Fitting a nanobody to the helices of peptidase M20

The surface this nanobody covers on its target, peptidase M20 from Flavobacteriales, is built mostly from helices. They present a greasy patch of methionine, isoleucine and phenylalanine, along with charged side chains and a histidine. Every structure and binding outcome described here comes from a prediction model, and none has been measured.

The target sequence is: MEIPDKLKFEYLLSLDNHIETKGIDNRKETMKKIFEITKKIADLGFGEKDIHGITTDEEVYIKYEKWRKANNV

The starting nanobody is: QVQLQESGGGLVQAGGSLRLSCKASGIPNVGMMMTWYRQAPGKERELVALILTRILSSTVDSVKGRFTISRDNVQNTVYLEMNNLKPEDTAVYYCNAFDKEDDEFYWGQGTQVTVSS

Structure prediction before any mutation:
């Protein structure tokens, strides 16, 4: 079983948004978004190793970049 | 009160390595996102690496492959292992903690890293 592609992309986007955010105070919301997505993945029964695997999978990044452009995010 | 204490900074030659430590006290360490920032002279403080859990972490592209963030929940300490250091890594490095339960940031005082060519 695998984490749904949409959740993988949302996780990667939450990290990118957090890193790209200007201003420390604005990062409170992006930090909370990372926690939110991590919890959604955990609620589906996946563990931290499964989430870590998202960031090390080159094919996921290729699909993510296409998804990001397609959704204008 | 949450207190963060950085250590491990110093002067090192380009290509060298340093390990920074951030010891937290006064709080439970689980559930906090820990982040390393750095600030070079005349520049804004920039995010370098973040860690949510022992295995969930991320680094910015400019240090990927060279820096590793990790945490020891028993010792309540976060580390930044810096390898293949470059002069452009010269900065004051700050430890930051965010607790989503109280919606607050906590900062250390910073530790200087100077990389000579």
């Amino acid at each position: 079983m695998e984490i749904p592609d949409k959740l993988k992309f949302e996780y990667l986007l939450s990290l990118d948004n957090h890193i790209e955010t200007k201003g420390i105070d604005n990062r409170k919301e992006t930090m909370k978004k990372i926690f939110e997505i991590t919890k959604k993945i955990a609620d589906l029964g996946f563990g931290e190793k499964d989430i870590h695997g998202i960031t090390t999978d080159e094919e996921v990044y290729i699909k993510y970049e296409k998804w990001r452009k397609a959704n204008n995010v | 009160q949450v207190q963060l204490q950085e250590s491990g900074g110093g002067l090192v030659q380009a290509g060298g390595s340093l390990r920074l430590s951030c010891k937290a006290s006064g709080i439970p360490n689980v559930g906090m996102m820990m982040t390393w920032y750095r600030q070079a002279p005349g520049k804004e403080r920039e995010l370098v690496a973040l860690i949510l859990t022992r295995i969930l972490s991320s680094t910015v592209d400019s240090v990927k492959g060279r820096f590793t963030i990790s945490r020891d929940n028993v010792q309540n300490t976060v580390y930044l292992e810096m390898n293949n250091l470059k002069p452009e890594d010269t900065a004051v490095y700050y430890c930051n903690a965010f607790d989503k339960e109280d919606d607050e940031f906590y900062w250390g005082q910073g530790t200087q890293v100077t990389v000579s060519s």

Residues are numbered sequentially along each chain, without an antibody numbering scheme. All three of the binder's variable loops take part at the outset. Met33 in CDR1, Leu52 in CDR2 and Phe98 in CDR3 between them cover the target's Met31, Ile34 and Phe35. CDR2 also reaches the target's Glu48 and His52, while CDR3 lies against its Lys28 and Lys32. Each trial starts from the best design so far, and a substitution is carried forward only if the trial improves on it.

With arginine in place of Leu52, the binder is predicted to bind far more weakly. The leucine rests against the target's Ile34 and Phe35, and the arginine version finds no reliable pose. The likely trouble is a charge pushed against a greasy surface that cannot compensate for it.

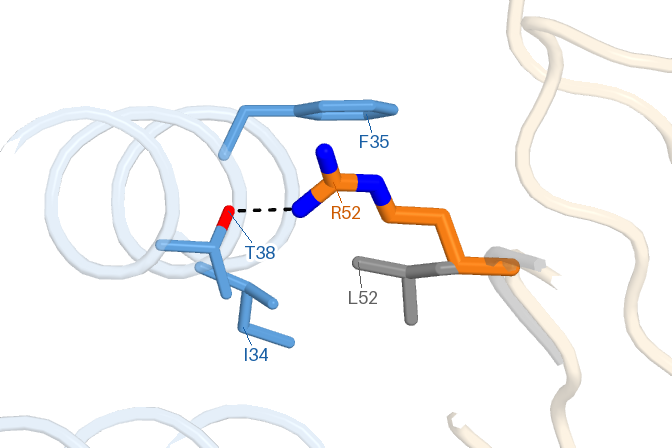
Arginine in place of Leu52 near the target's Ile34, Phe35 and Thr38, with the old side chain in gray, the new one in orange and target residues in blue. Each close-up shows one of several predicted models, with close polar atoms joined by dashes; only those that persist from model to model count as bonds in the text.

Threonine in place of Leu50, in CDR2, sharply weakens predicted binding. The leucine only grazes the target's His18, yet with threonine the binder cannot be placed with confidence. So faint a contact does not explain so large a loss.

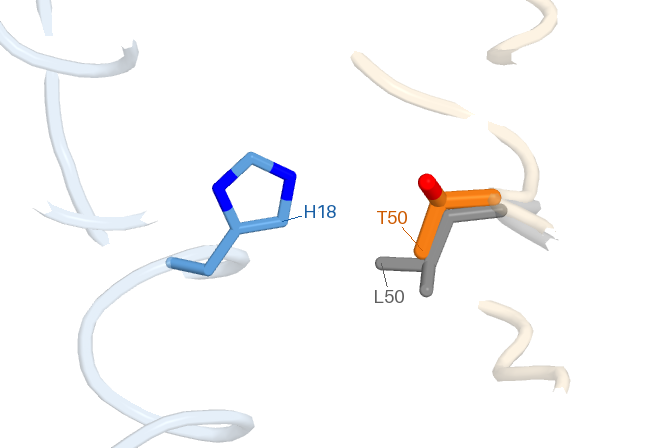
Threonine in place of Leu50, beside the target's His18.

Against the best design so far, threonine in place of Leu56, also in CDR2, is predicted to make a poorer binder. Leucine lies against the target's Glu48, Ile51 and His52, and threonine trades that packing for a hydrogen bond to His52. The trade seems unfavorable, even with a new salt bridge elsewhere between the binder's Glu104 and the target's Lys28.

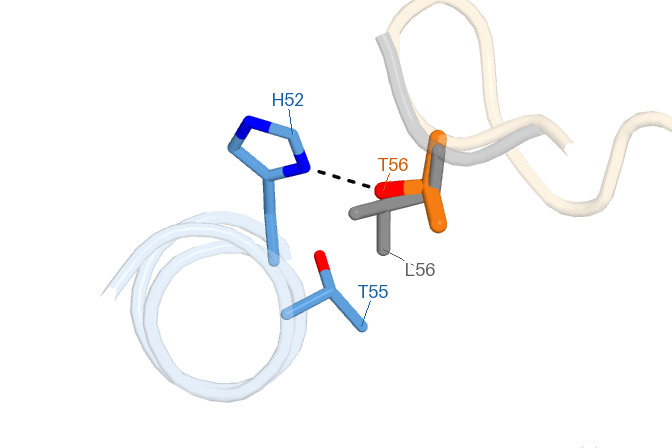
Threonine in place of Leu56 near the target's His52 and Thr55, with the old binder laid onto the new pose.

Introducing glutamate in place of Phe105, in CDR3, increases the computed affinity. The phenylalanine ring touches the target's Ile24, Lys28 and Met31, whereas glutamate lies along its Arg27 and forms a salt bridge with it. Pairing with that positive charge appears to be worth more than the ring's packing, even though the binder's Trp107 also loses touch with the target's Ile24. Glu105 is carried forward.

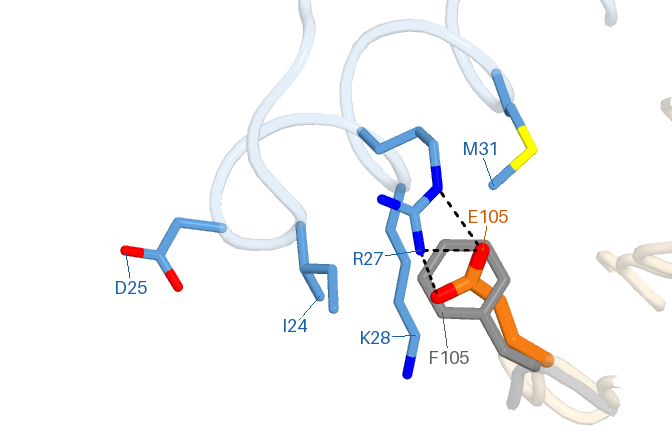
Glutamate in place of Phe105, among the target's Ile24, Arg27, Lys28 and Met31.

With threonine in place of Leu50, now alongside Glu105, the binder is expected to hold on far more loosely than the best design so far. Leucine brushes the target's Leu15 and His18, and threonine brushes only His18. Again the contacts say little. The leucine may support the binder's own surface in a way that a small polar side chain cannot.

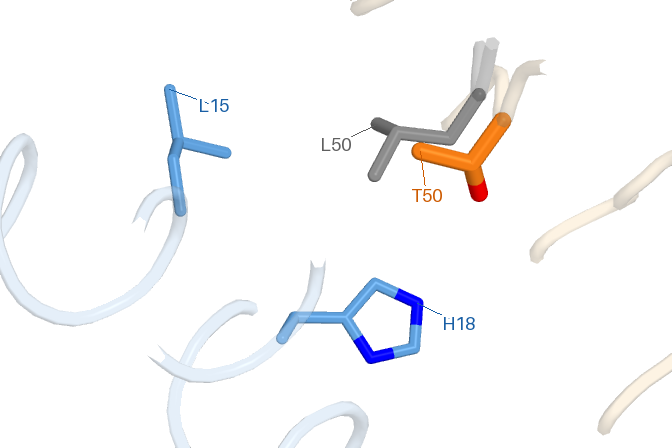
Threonine in place of Leu50, near the target's Leu15 and His18.

Given isoleucine in place of Asp103, in CDR3, the modelled binder binds much more weakly. Aspartate makes a salt bridge with the target's Lys32 and a backbone hydrogen bond to its Lys28. Isoleucine leans on both lysines but keeps neither interaction, which suggests that greasy contact is a poor replacement for polar pairing here.

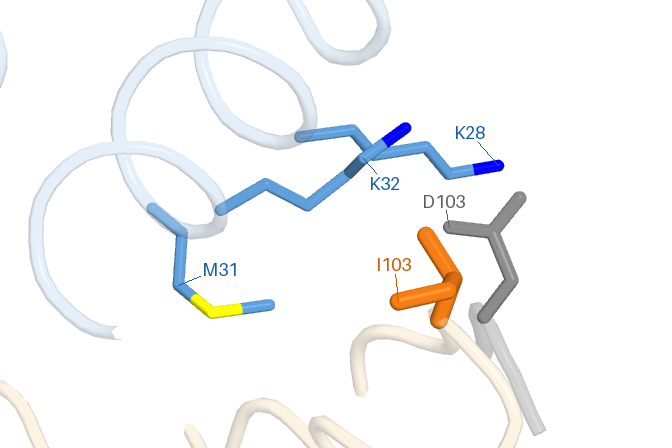
Isoleucine in place of Asp103, with the target's Lys28, Met31 and Lys32.

Glycine in place of Ile55, in CDR2, greatly weakens computed binding. Isoleucine sits against the target's Glu48 and His52, and the glycine version has no dependable pose. Removing the side chain takes away that packing and may also make the loop too flexible.

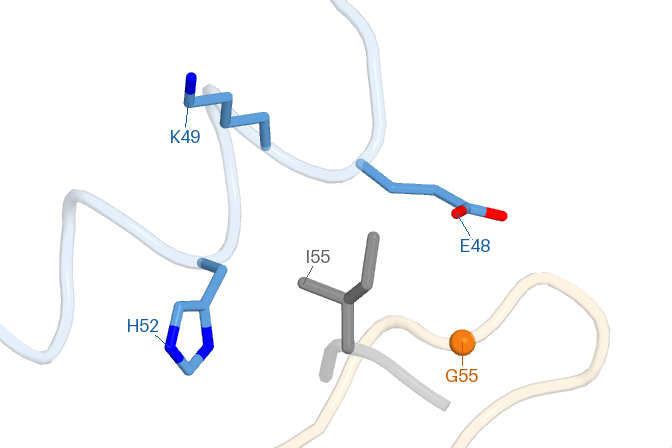
Glycine in place of Ile55, by the target's Glu48, Lys49 and His52.

Asparagine in place of Leu56 is predicted to leave a poorer binder than the best design so far. Leucine's packing against the target's Glu48, Ile51 and His52 gives way to a hydrogen bond with its Tyr11. As with threonine, a polar side chain finds a partner but apparently cannot repay the lost nonpolar contact.

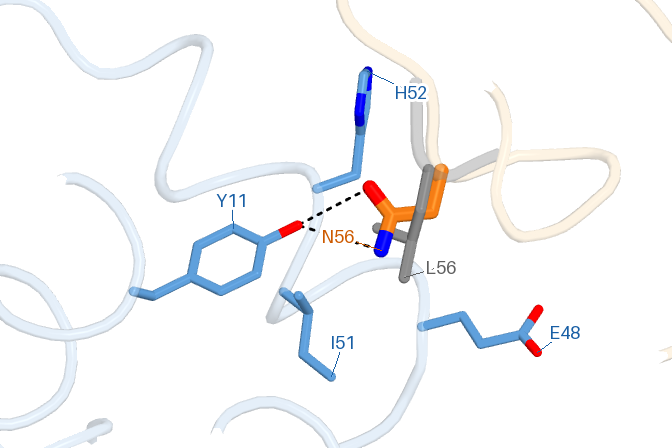
Asparagine in place of Leu56, with the target's Tyr11, Glu48, Ile51 and His52.

Introducing tyrosine in place of Asp103 together with proline in place of Glu105 decreases predicted affinity by a wide margin. The two acidic CDR3 residues form salt bridges with the target's Lys32 and Arg27, respectively, and no trustworthy pose emerges once they are replaced. Losing those charges is a plausible cause, and proline may distort the loop, but this trial cannot apportion the blame.

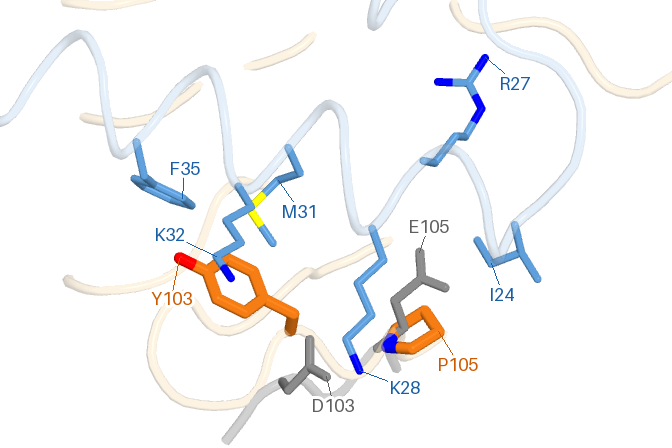
Tyrosine in place of Asp103 and proline in place of Glu105, near the target's Arg27, Lys28, Met31 and Lys32.

With methionine in place of Leu56 and tyrosine in place of Phe98, the binder is expected to hold on more tightly than the best design so far. Methionine keeps contact with the target's Glu48 and Ile51, leaves His52 and reaches Thr38. In CDR3, tyrosine covers the same target residues as phenylalanine: Lys28, Met31, Lys32 and Phe35. Methionine's long, flexible, nonpolar chain may fit the site better, but neither substitution is tested alone, so neither can claim the gain. Both are carried forward.

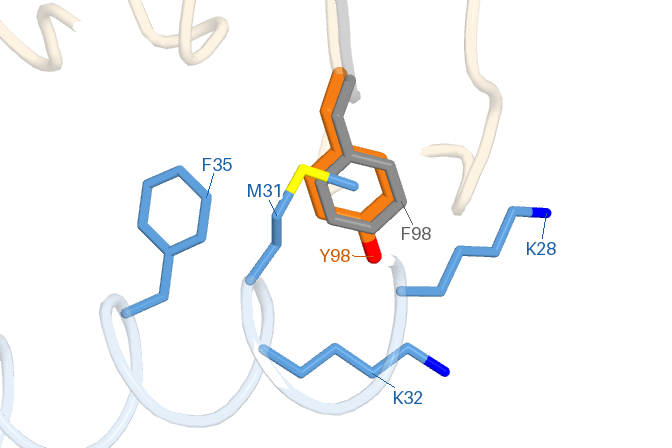
Tyrosine in place of Phe98, with the target's Lys28, Met31, Lys32 and Phe35.

Given arginine in place of Ser58, in CDR2, the binder is predicted to bind more strongly. Serine scarcely reaches the target's Leu15. Arginine lies against it, forms a salt bridge with the target's Asp16 and hydrogen bonds to its Tyr61. A long side chain with a charged tip seems well suited to a spot where a greasy residue neighbors an acidic one. Arg58 joins the best design so far.

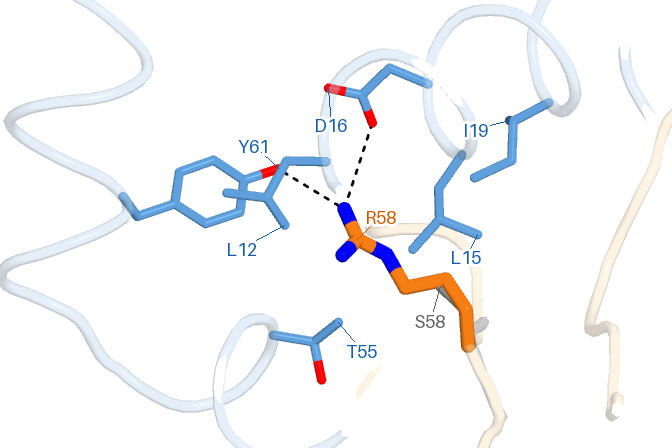
Arginine in place of Ser58, among the target's Leu15, Asp16, Ile19 and Tyr61.

Serine in place of Met56 severely weakens modelled binding. Methionine's contacts with the target's Thr38, Glu48 and Ile51 are replaced by a hydrogen bond to the backbone of its His52. A salt bridge from the binder's framework Glu44 to the target's Lys22 also disappears. This is the third polar residue to fare badly at position 56, strengthening the case that nonpolar bulk matters there.

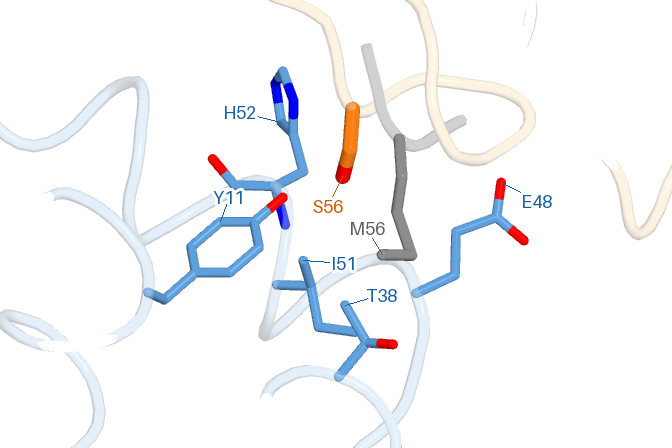
Serine in place of Met56, near the target's Thr38, Glu48, Ile51 and His52.

Against the best design so far, proline in place of Lys100, in CDR3, is predicted to leave binding about the same. Either residue rests on the target's Phe35, so the lysine's charge probably adds little. Elsewhere, the binder's Tyr37 gains a hydrogen bond to the target's Arg27, while the binder's Glu44 loses its salt bridge. Lys100 stays.

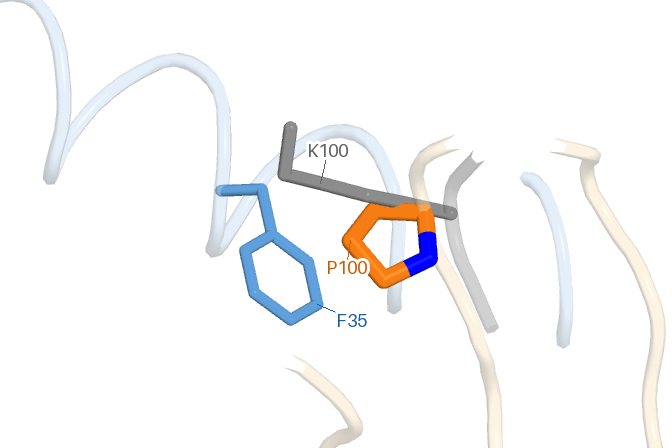
Proline in place of Lys100, beside the target's Phe35.

Introducing valine in place of Met33 and tryptophan in place of Leu52 greatly decreases computed affinity. Valine keeps methionine's contacts with the target's Met31 and Phe35 but loses Ile34. Tryptophan keeps the target's Ile34, leaves Phe35 and spreads onto Tyr11, Leu15 and Met31. Despite that wider reach, the fit over the greasy patch may be disturbed, since the binder's Tyr98 also comes away from Phe35. Either substitution, or both, could be responsible.

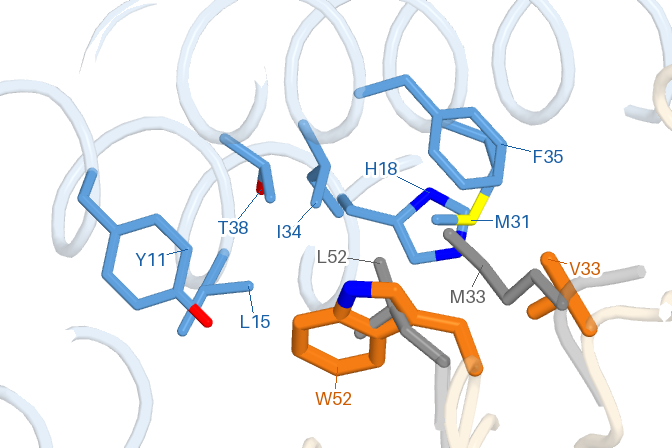
Valine in place of Met33 and tryptophan in place of Leu52, with the target's Tyr11, Leu15, Met31, Ile34 and Phe35.

With isoleucine in place of Leu50, the binder is expected to hold on more loosely than the best design so far. Glancing contacts with the target's Leu15 and His18 become equally faint ones with His18 and Ile34, and the binder's Leu52 loses the target's Phe35. Isoleucine, like threonine, branches close to the backbone, so shape may matter here as well as greasiness.

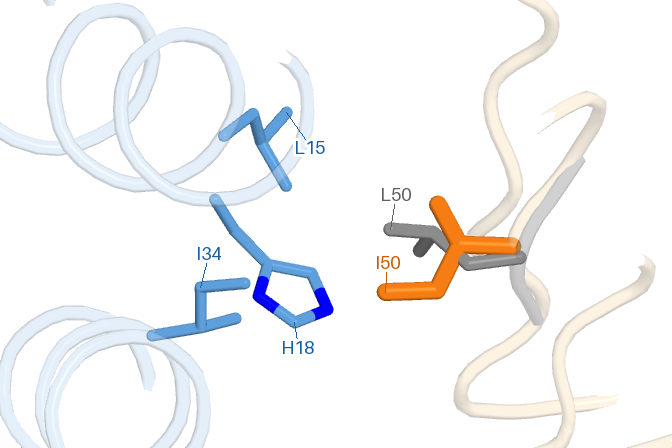
Isoleucine in place of Leu50, near the target's Leu15, His18 and Ile34.

Given isoleucine in place of Gly31, in CDR1, and valine in place of Arg58, the binder is predicted to bind far more weakly. Glycine only skims the target's Phe35, but arginine engages its Leu15, Asp16 and Tyr61, and neither replacement makes a lasting contact. The binder's Thr53 and Ile55 also let go of the target's Glu48. Losing the arginine is a plausible cause, though a bulky residue replacing glycine could contribute too.

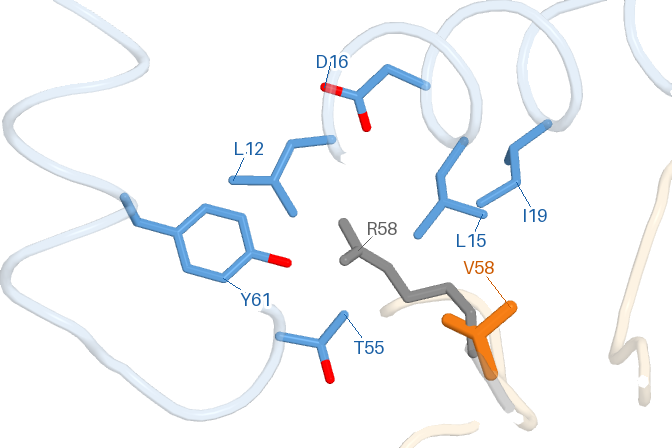
Valine in place of Arg58, with the target's Leu15, Asp16, Ile19 and Tyr61.

The best design overall carries methionine in place of Leu56, arginine in place of Ser58, tyrosine in place of Phe98 and glutamate in place of Phe105. It is predicted to bind far better than the starting nanobody, and its interface is modelled with confidence.

Its sequence is: QVQLQESGGGLVQAGGSLRLSCKASGIPNVGMMMTWYRQAPGKERELVALILTRIMSRTVDSVKGRFTISRDNVQNTVYLEMNNLKPEDTAVYYCNAYDKEDDEEYWGQGTQVTVSS

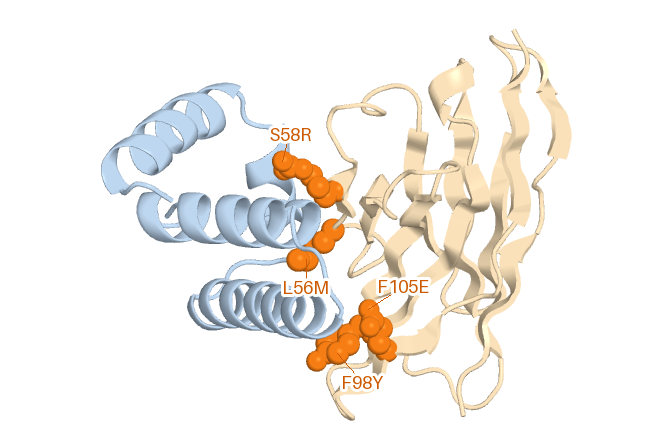
The whole final complex, with the target in pale blue, the binder in pale orange and the side chains that differ from the start as orange spheres.

The predictions favor a binder that meets this target with nonpolar packing and well-placed charges. The binder's Met33, Leu52 and an aromatic residue at 98 cover the target's Met31, Ile34 and Phe35. The binder's Ile55 and a sizeable nonpolar residue at 56 lie against the target helix running through Glu48 and His52, where the binder's Thr53 adds a hydrogen bond. The favored charges on the binder are arginine at 58, aspartate at 103 and glutamate at 105, facing the target's Asp16, Lys32 and Arg27, respectively.

Binder position 100 accepts lysine or proline, while position 50 prefers leucine to either alternative tried, despite hardly touching the target. The predictions argue against putting a positive charge at 52, stripping the side chain from 55, trading packing for a hydrogen bond at 56, or giving up the salt bridge at 103 for greasy contact.